The starting design is a 64-residue minibinder with three helices, two of which lie against its target, a CcdB family protein from Sphingomonas sp.

Target: MAQFDAVKLRSGEFVVVLQSDLVDYLPTRLVAPLVPIDEAPSKVDRLNPIVTIDGRQYLIAVHLAATVPARQIGPTEMMLRDYDFMIKAALDILISGF

Starting design: SEERERLILLKYSRAAVSHLYKKNGGKLPSFEEFFEVFKNFAPDISEEDARYYYEKAIEWLKSQ

Co-folded model of the target and the binder:
């Protein structure tokens, strides 16, 4: 499991791992929910980039980022590394502003 | 606000052109390449508005 992997938590929630590989020794992982676009609010927030996983669209809900125990991370369903620049840009807006 | 949204879209446009510039081996991306990526940030954006952000991001990239 690596940074920007899409995984299911043991609780069943679908998330993207934000935790960098440099600090993967920590017992927790920072993650953000992947919300199917057909289950999202009708008004899409600019903060939430859209990615496609197995032909289905998801919002990356960075504003709902949370920590989970590392043991809650399930197997990788898809690597979202090609979207890394999008996810980083959204996090920069959230944490650093413009 | 409109100004806040504009600043967010400027940030995203810079991220998109920077990404594509690197992916293209140091060549400026075309508007078409940019537009396909930018729709992940702004799926409802018009082509006219996307060109505005593309041109601003290209100007910014050249100034780096």
């Amino acid at each position: 499991m690596a940074q920007f992997d899409a995984v299911k938590l043991r609780s069943g929630e679908f998330v993207v791992v934000l935790q960098s590989d440099l600090v993967d020794y920590l017992p927790t992982r920072l993650v953000a929910p992947l919300v199917p676009i057909d289950e999202a609010p009708s008004k899409v927030d600019r903060l939430n980039p859209i990615v496609t996983i197995d032909g289905r669209q998801y919002l990356i809900a960075v504003h709902l980022a949370a920590t989970v125990p590392a043991r809650q991370i399930g197997p990788t369903e898809m690597m979202l590394r090609d979207y890394d620049f999008m996810i980083k840009a959204a996090l920069d807006i959230l944490i650093s502003g413009f | 606000s409109e100004e806040r949204e504009r600043l967010i879209l400027l940030k995203y446009s810079r991220a998109a052109v920077s990404h594509l510039y690197k992916k293209n081996g140091g060549k400026l991306p075309s508007f078409e390449e940019f537009f396909e990526v930018f729709k992940n940030f702004a799926p409802d954006i018009s082509e006219e508005d996307a060109r505005y952000y593309y041109e601003k991001a290209i100007e910014w990239l050249k100034s780096q």

Helix 1 makes most of the contacts. Its L7, I8, K11 and Y12 cover target R46, A89, A90, D92, I93 and F98, and its H19 rests on target F85. From helix 2, V37, N40 and F41 reach target P49, I50, F85 and M86. Binder E5 and D44 both form salt bridges with target R46.

All structures here are computed, and every effect on binding is a judgment drawn from a structure prediction model's scoring of the interface, with nothing measured. Each design adds binder mutations to the baseline, meaning the best design so far, and they carry forward only if the result improves on it.

## Design 1: L9I, Y12H, A16W

Y12 hydrogen bonds to the backbone of target R46 and L47 and lies against A89, A90 and I93, while binder L9 and A16 only graze the target. What do L9I, Y12H and A16W do?

They make the design far less likely to bind, by the model, which finds no reliable placement for it. Histidine may be too short to make the tyrosine's hydrogen bonds, though the bulky new tryptophan is also a suspect.

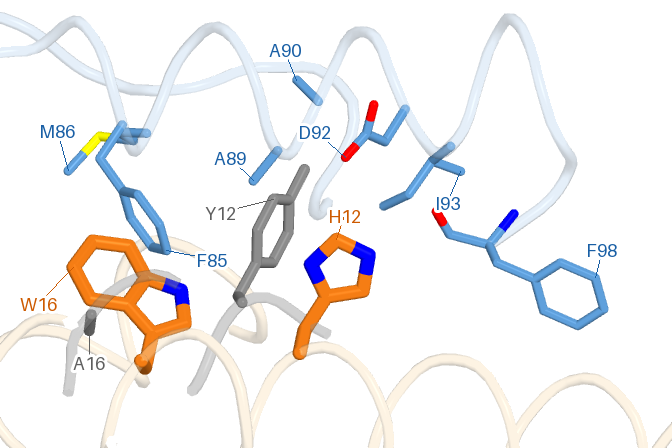
Y12H and A16W near target F85, A90 and I93, with old side chains gray, new ones orange and target residues blue. Each close-up shows one of several predicted models, with close polar atoms joined by dashes; only those that persist from model to model count as bonds in the text.

## Design 2: A16T, H19V

H19 rests on target F85, which A16 just brushes. How does the binder fare with A16T and H19V?

It is superior by the score and becomes the baseline. The binder shifts: V19 meets target D82 and Y83, T16 lightly touches target M86, and A15 settles onto target F85 and M86. K11 gives up some packing but gains a hydrogen bond to the backbone of target F98. The gain plausibly comes from this reseating of helix 1, which either mutation could drive.

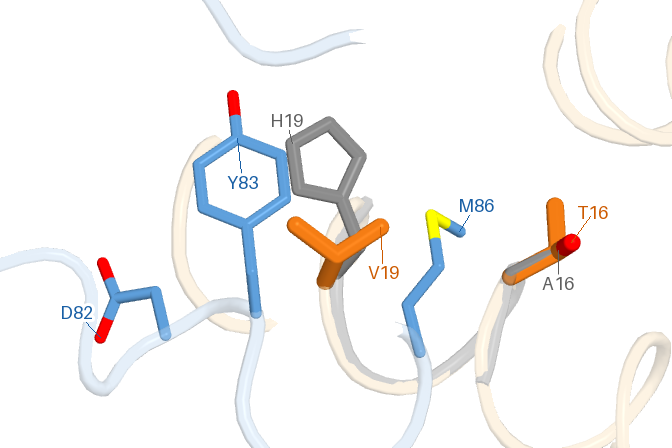
H19V and A16T with target D82, Y83 and M86, the old binder overlaid on the new pose.

## Design 3: R4Y, I8V, N40D

R4 hydrogen bonds to the backbone of target G97, I8 nestles among target R46, I93 and F98, and N40 skims target I50. What follows from R4Y, I8V and N40D?

The design is far inferior by the score, and its position on the target is uncertain. Valine may underfill the space around I8, and tyrosine may not reproduce the arginine's hydrogen bond.

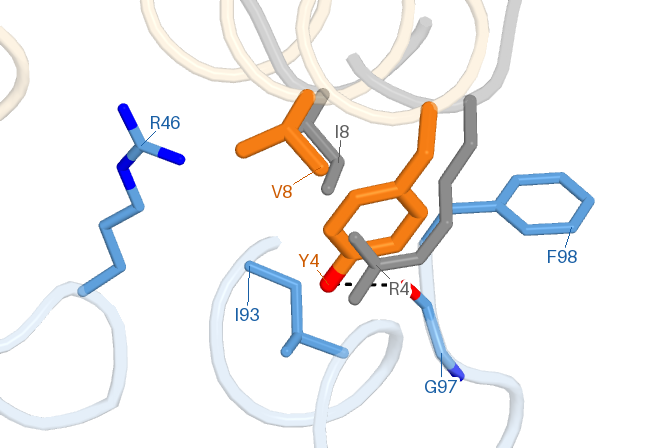
I8V and R4Y beside target R46, I93, G97 and F98.

## Design 4: R4N, Y12W, S18Y

In the baseline, Y12 bonds to the backbone of target R46 and A90, R4 bonds to target G97, and S18 leans on target F85. Where do R4N, Y12W and S18Y lead?

By the model, binding becomes much less likely, with no dependable pose. Tryptophan is aromatic but larger than tyrosine and lacks its hydroxyl, so it may fit this site poorly. The other two mutations could contribute.

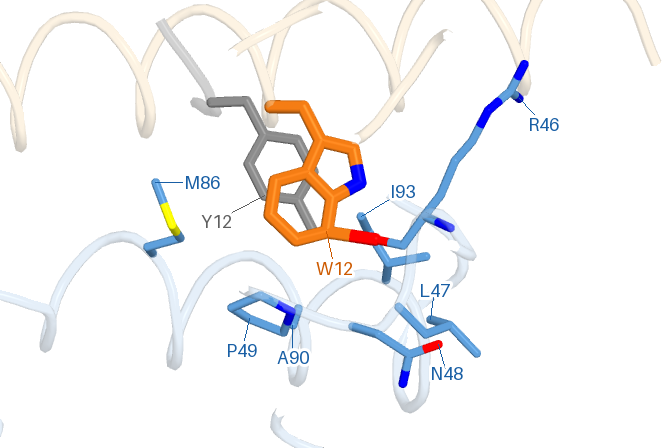
Y12W among target R46, L47, M86, A90 and I93.

## Design 5: L9N, F41M, K62R

L9 scarcely reaches target R46, F41 presses on target R46 and M86, and K62 in helix 3 has no lasting contact. What is the effect of L9N, F41M and K62R?

This design is more likely to bind, by the model, and all three mutations join the baseline. N9 hydrogen bonds to target R46, M41 keeps the old contacts and adds target P49, and R62 stays off the interface. Binder Y12 also gains target M86, and N40 closes on target I50. A polar partner for the arginine and a more flexible side chain at 41 may both help.

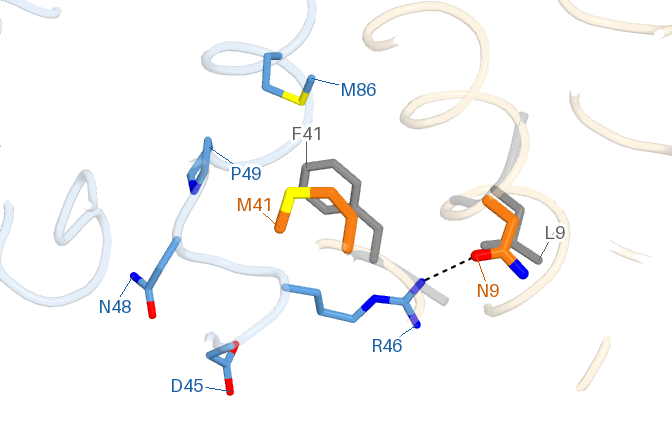
F41M and L9N with target R46, P49 and M86.

## Design 6: A15N, K22E, M41W

A15 sits against target F85 and M86, K22 forms a salt bridge with target D84, and M41 touches target R46, P49 and M86. How do A15N, K22E and M41W compare?

They are far inferior by the score, and the model cannot place the binder with confidence. Glutamate would bring negative charge beside target D82 and D84, while tryptophan may crowd the loop around target P49.

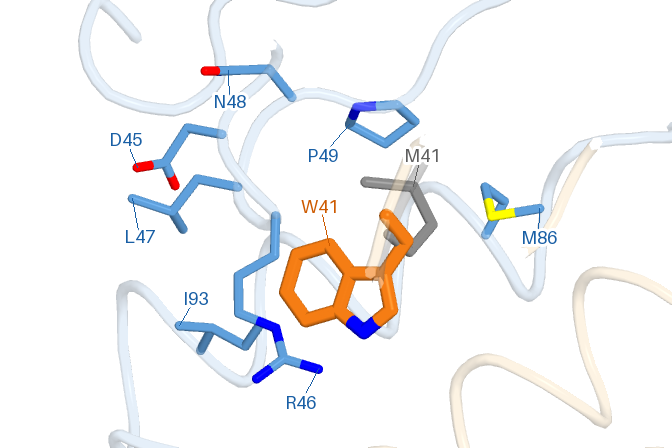
M41W overlaid on the earlier pose, near target R46, N48, P49 and M86.

## Design 7: R4H, K22Y

Near opposite ends of helix 1, R4 bonds to target G97 and K22 pairs with target D84. What happens with R4H and K22Y?

Binding is far less likely, by the model, and no clear pose emerges. Tyrosine cannot form a salt bridge and histidine has less reach than arginine, so the helix may lose its hold at both ends.

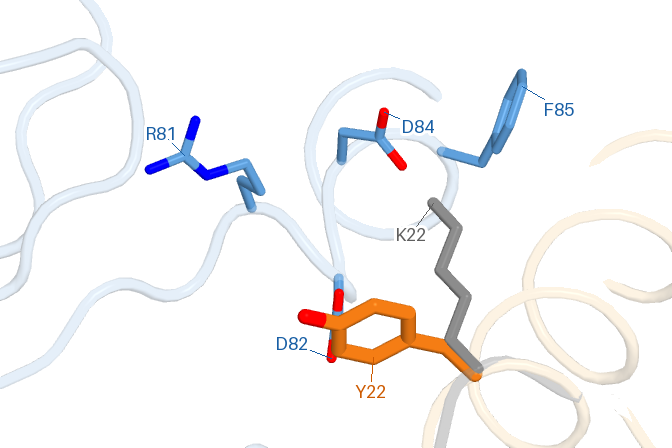
K22Y overlaid on the earlier pose, beside target D82, D84 and F85.

## Design 8: A15W, K22H

The methyl group of A15 meets target F85 and M86, and K22 lies along target D82 to reach D84. What does the model make of A15W and K22H?

The pair is much inferior by the score, leaving the pose unresolved. There is probably too little room for tryptophan at 15, and a mostly neutral histidine is likely a poor substitute for lysine's charge.

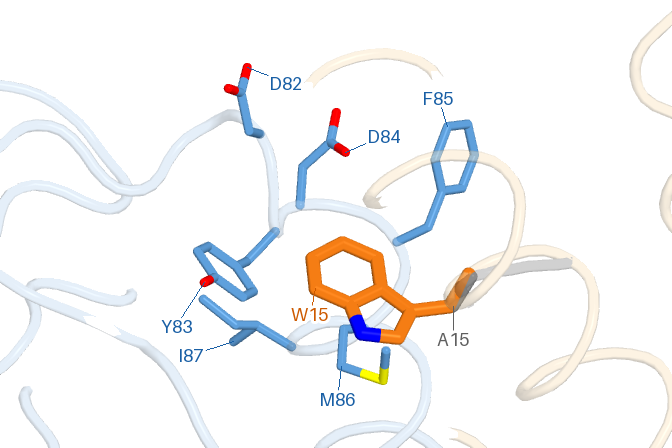
A15W overlaid on the earlier pose, with target D82, Y83, F85 and M86.

## Design 9: Y12I, S18G, N40S

Y12 combines its hydrogen bonds with packing against target R46, M86, A89 and I93. S18 touches target F85, and N40 touches target I50. How do Y12I, S18G and N40S turn out?

By the model, this design is much less likely to bind, and it has no trustworthy placement. Isoleucine's side chain cannot hydrogen bond, and glycine may loosen the helix.

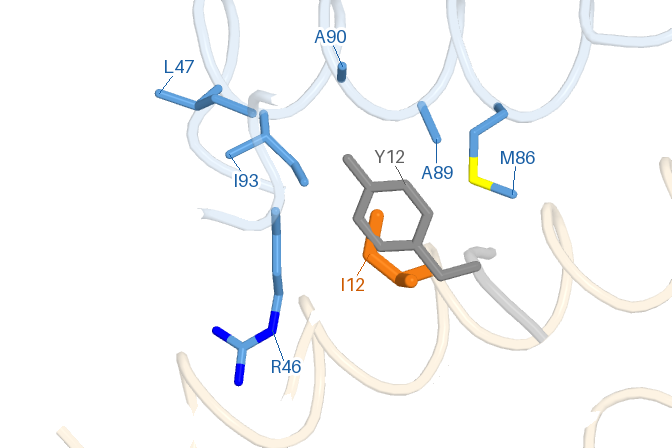
Y12I amid target R46, M86, A89, A90 and I93.

## Design 10: Y12I, V19W

Y12 links target R46 and A90, while V19 rests on target D82 and Y83. What if Y12I comes with V19W instead?

The result is far inferior by the score, again without a convincing pose. The shared mutation points toward the missing tyrosine, although neither design tests it alone.

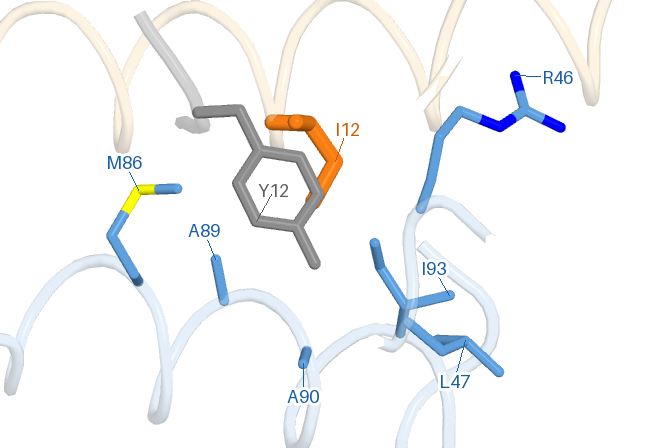
Y12I facing target R46, L47, A90 and I93.

## Design 11: A15T, V19H, K56E

A15 contacts target F85 and M86, V19 contacts target D82 and Y83, and K56 has no regular partner on the target. What comes of A15T, K56E and V19H, which restores the original histidine?

The design is about level by the score, so the baseline stands. The binder shifts, putting T15 on target F85 and A89 and H19 back on target F85. Binder R4 and K11 lose their hydrogen bonds to the target's backbone, but K11 gains packing against target A89, D92 and I93. These changes seem to cancel.

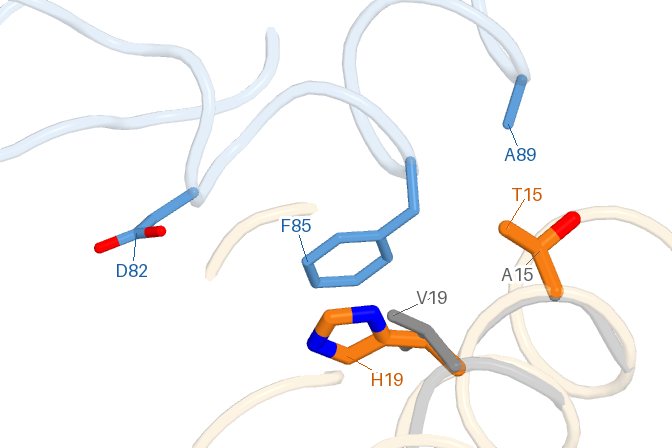
A15T and V19H with target D82, F85 and A89, the old binder overlaid on the new pose.

## Design 12: E5L, I8L, K22F

E5 and K22 form salt bridges with target R46 and D84 respectively, and I8 fits among target R46, I93 and F98. How does the interface respond to E5L, I8L and K22F?

The model rates binding far less likely and offers no firm pose. Neither salt bridge can survive these mutations, and the one to target D84 may be the costly loss. Leucine's different branching could also spoil the fit at 8.

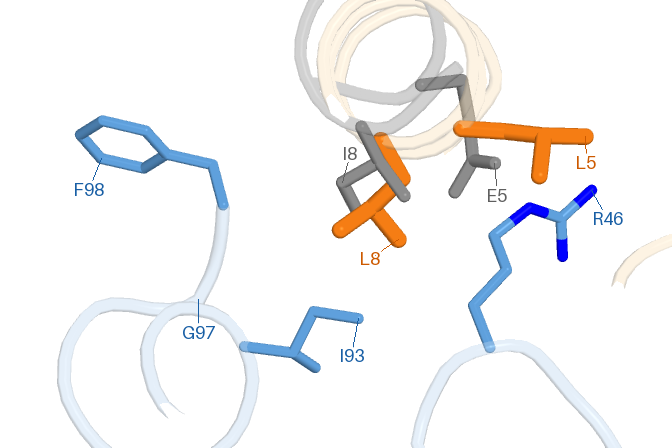
I8L and E5L near target R46, I93 and F98.

## Design 13: N40S, M41I

On helix 2, N40 lies against target I50, and M41 against target R46, P49 and M86. What do N40S and M41I change?

The design is inferior by the score. S40 makes no consistent contact, and I41 keeps its packing with target R46 and M86 but loses target P49 and the backbone hydrogen bond to R46. Binder I8 and S18 shed contacts too. The shorter side chains may hold helix 2 less snugly against the target's loop.

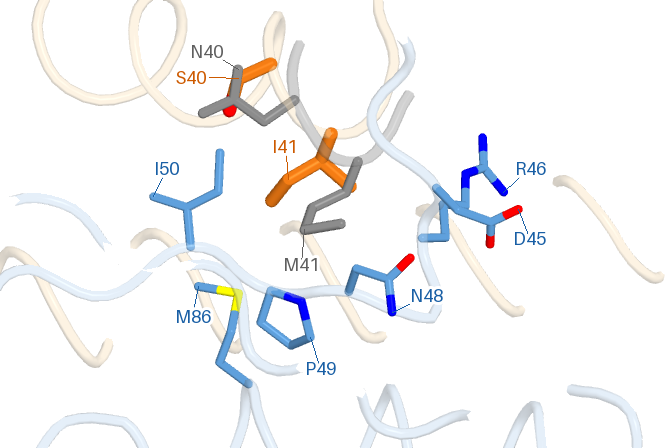
M41I and N40S beside target R46, P49, I50 and M86.

## Design 14: E5Q, K22R, P43F

E5 pairs with target R46 and K22 with target D84, while P43, in a binder loop, makes no stable contact. Where do E5Q, K22R and P43F leave the design?

It is far less likely to bind, by the model, and its placement is in doubt. Arginine preserves the charge at 22, and the old contacts offer no clear explanation.

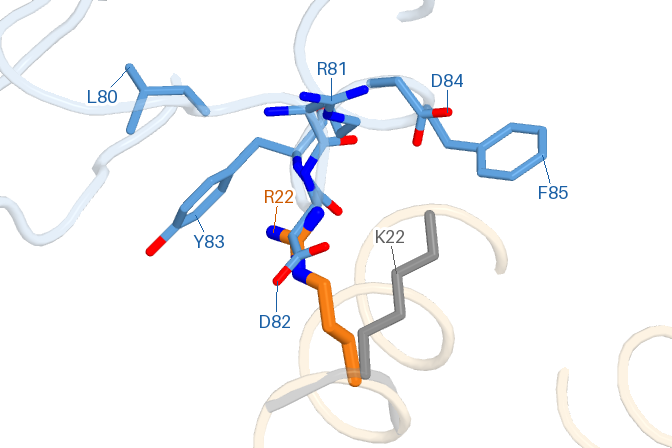
K22R overlaid on the earlier pose, near target D82, D84 and F85.

## Design 15: E5D, K27R, M41Q

E5 has its salt bridge to target R46, K27 sits in a loop without a steady target contact, and M41 touches target R46, P49 and M86. How do E5D, K27R and M41Q fare?

They are superior by the score, and all three enter the baseline. Q41 trades methionine's packing for a hydrogen bond to the backbone of target N48, keeping its own backbone bond to target R46. The backbone of N40 gains a bond to target K43. D5 only grazes target R46, and R27 remains out of contact. Glutamine's amide may suit the loop's exposed backbone, and the salt bridge at 5 appears dispensable here.

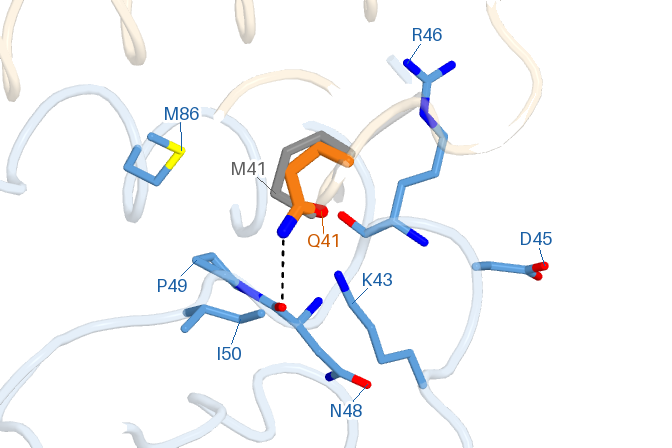
M41Q with target K43, R46, N48 and P49.

## Design 16: A15P, K22R, K23L

A15 rests on target F85 and M86, K22 pairs with target D84, and K23 both touches and hydrogen bonds to target Y83. What results from A15P, K22R and K23L?

By the score, the design is far inferior. P15 keeps alanine's contacts and R22 keeps the salt bridge, but L23 loses the hydrogen bond. Binder R4, I8 and V19 also let go of target G97, F98 and D82 respectively. A proline in mid-helix may distort helix 1, which would account for such scattered losses.

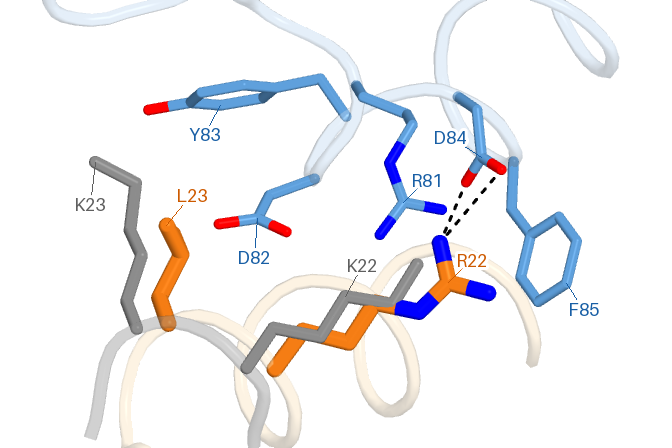
K22R and K23L beside target D82, Y83, D84 and F85.

## Design 17: L7E, I8L, A15V

L7 and I8 both lie against target F98, and A15 against target F85 and M86. What is the verdict on L7E, I8L and A15V?

Binding is much less likely, by the model, which settles on no reliable pose. Glutamate probably makes a poor neighbor for the ring of target F98, and the altered shapes at 8 and 15 may add to the cost.

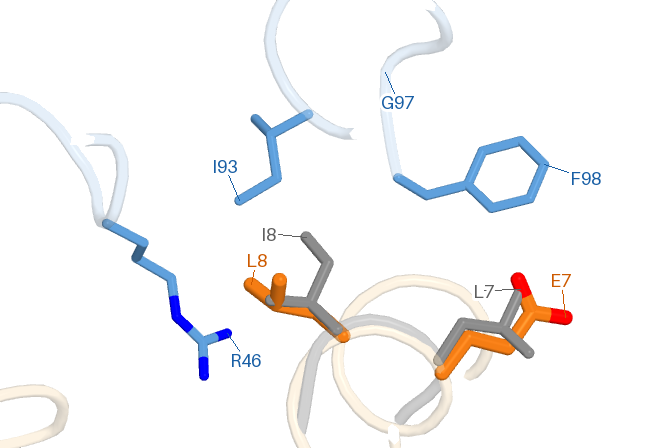
I8L and L7E overlaid on the earlier pose, near target R46, I93 and F98.

## Design 18: A15M, Q41F

A15 is tucked against target F85 and M86, and Q41 hydrogen bonds to target R46 and N48. What happens with A15M and Q41F, which brings back the original phenylalanine?

This design is far inferior by the score and cannot be placed with any certainty. Phenylalanine cannot make glutamine's side-chain hydrogen bond, but earlier baselines carried it, so crowding by methionine at 15 may matter more.

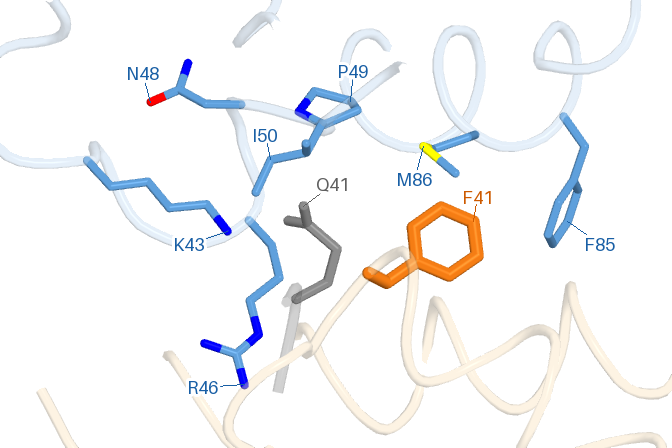
Q41F among target R46, N48, P49 and M86.

## What this target wants

The best design overall is design 15, far superior to the start by the score and with a confidently predicted interface. It carries E5D, L9N, A16T, H19V, K27R, F41Q and K62R.

Final design: SEERDRLINLKYSRATVSVLYKKNGGRLPSFEEFFEVFKNQAPDISEEDARYYYEKAIEWLRSQ

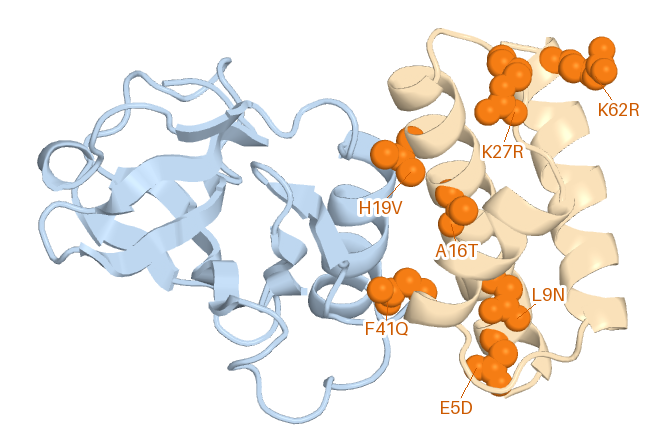
The final complex, with the target pale blue, the binder pale orange and side chains that differ from the start as orange spheres.

The predictions favor a helix that runs from the target's hydrophobic I93 and F98 to its acidic D82 and D84. Since mutations always came in groups, each position's preference is an inference.

At the center, binder position 12 appears to need tyrosine, which packs against target M86, A89 and I93 while bonding to the backbone of target R46 and A90. At the hydrophobic end, the model favors binder L7 and I8, with R4 and K11 bonding to the target's terminal backbone. Position 15 suits a small residue such as alanine, though threonine is tolerated in one shifted pose. At the acidic end, the favored set is a compact V19, K22 for target D84 and K23 for target Y83.

Along the target's loop from K43 to I50, the predictions favor hydrogen bonding from binder N9, N40 and Q41. At 41, flexible, unbranched methionine and glutamine both appear in improved designs.

The predictions argue against bulk or proline at 15, a large ring at 41 and negative charge at 7 or 22. Every design that replaces binder R4, I8, Y12 or K22, even conservatively, is far less likely to bind by the model.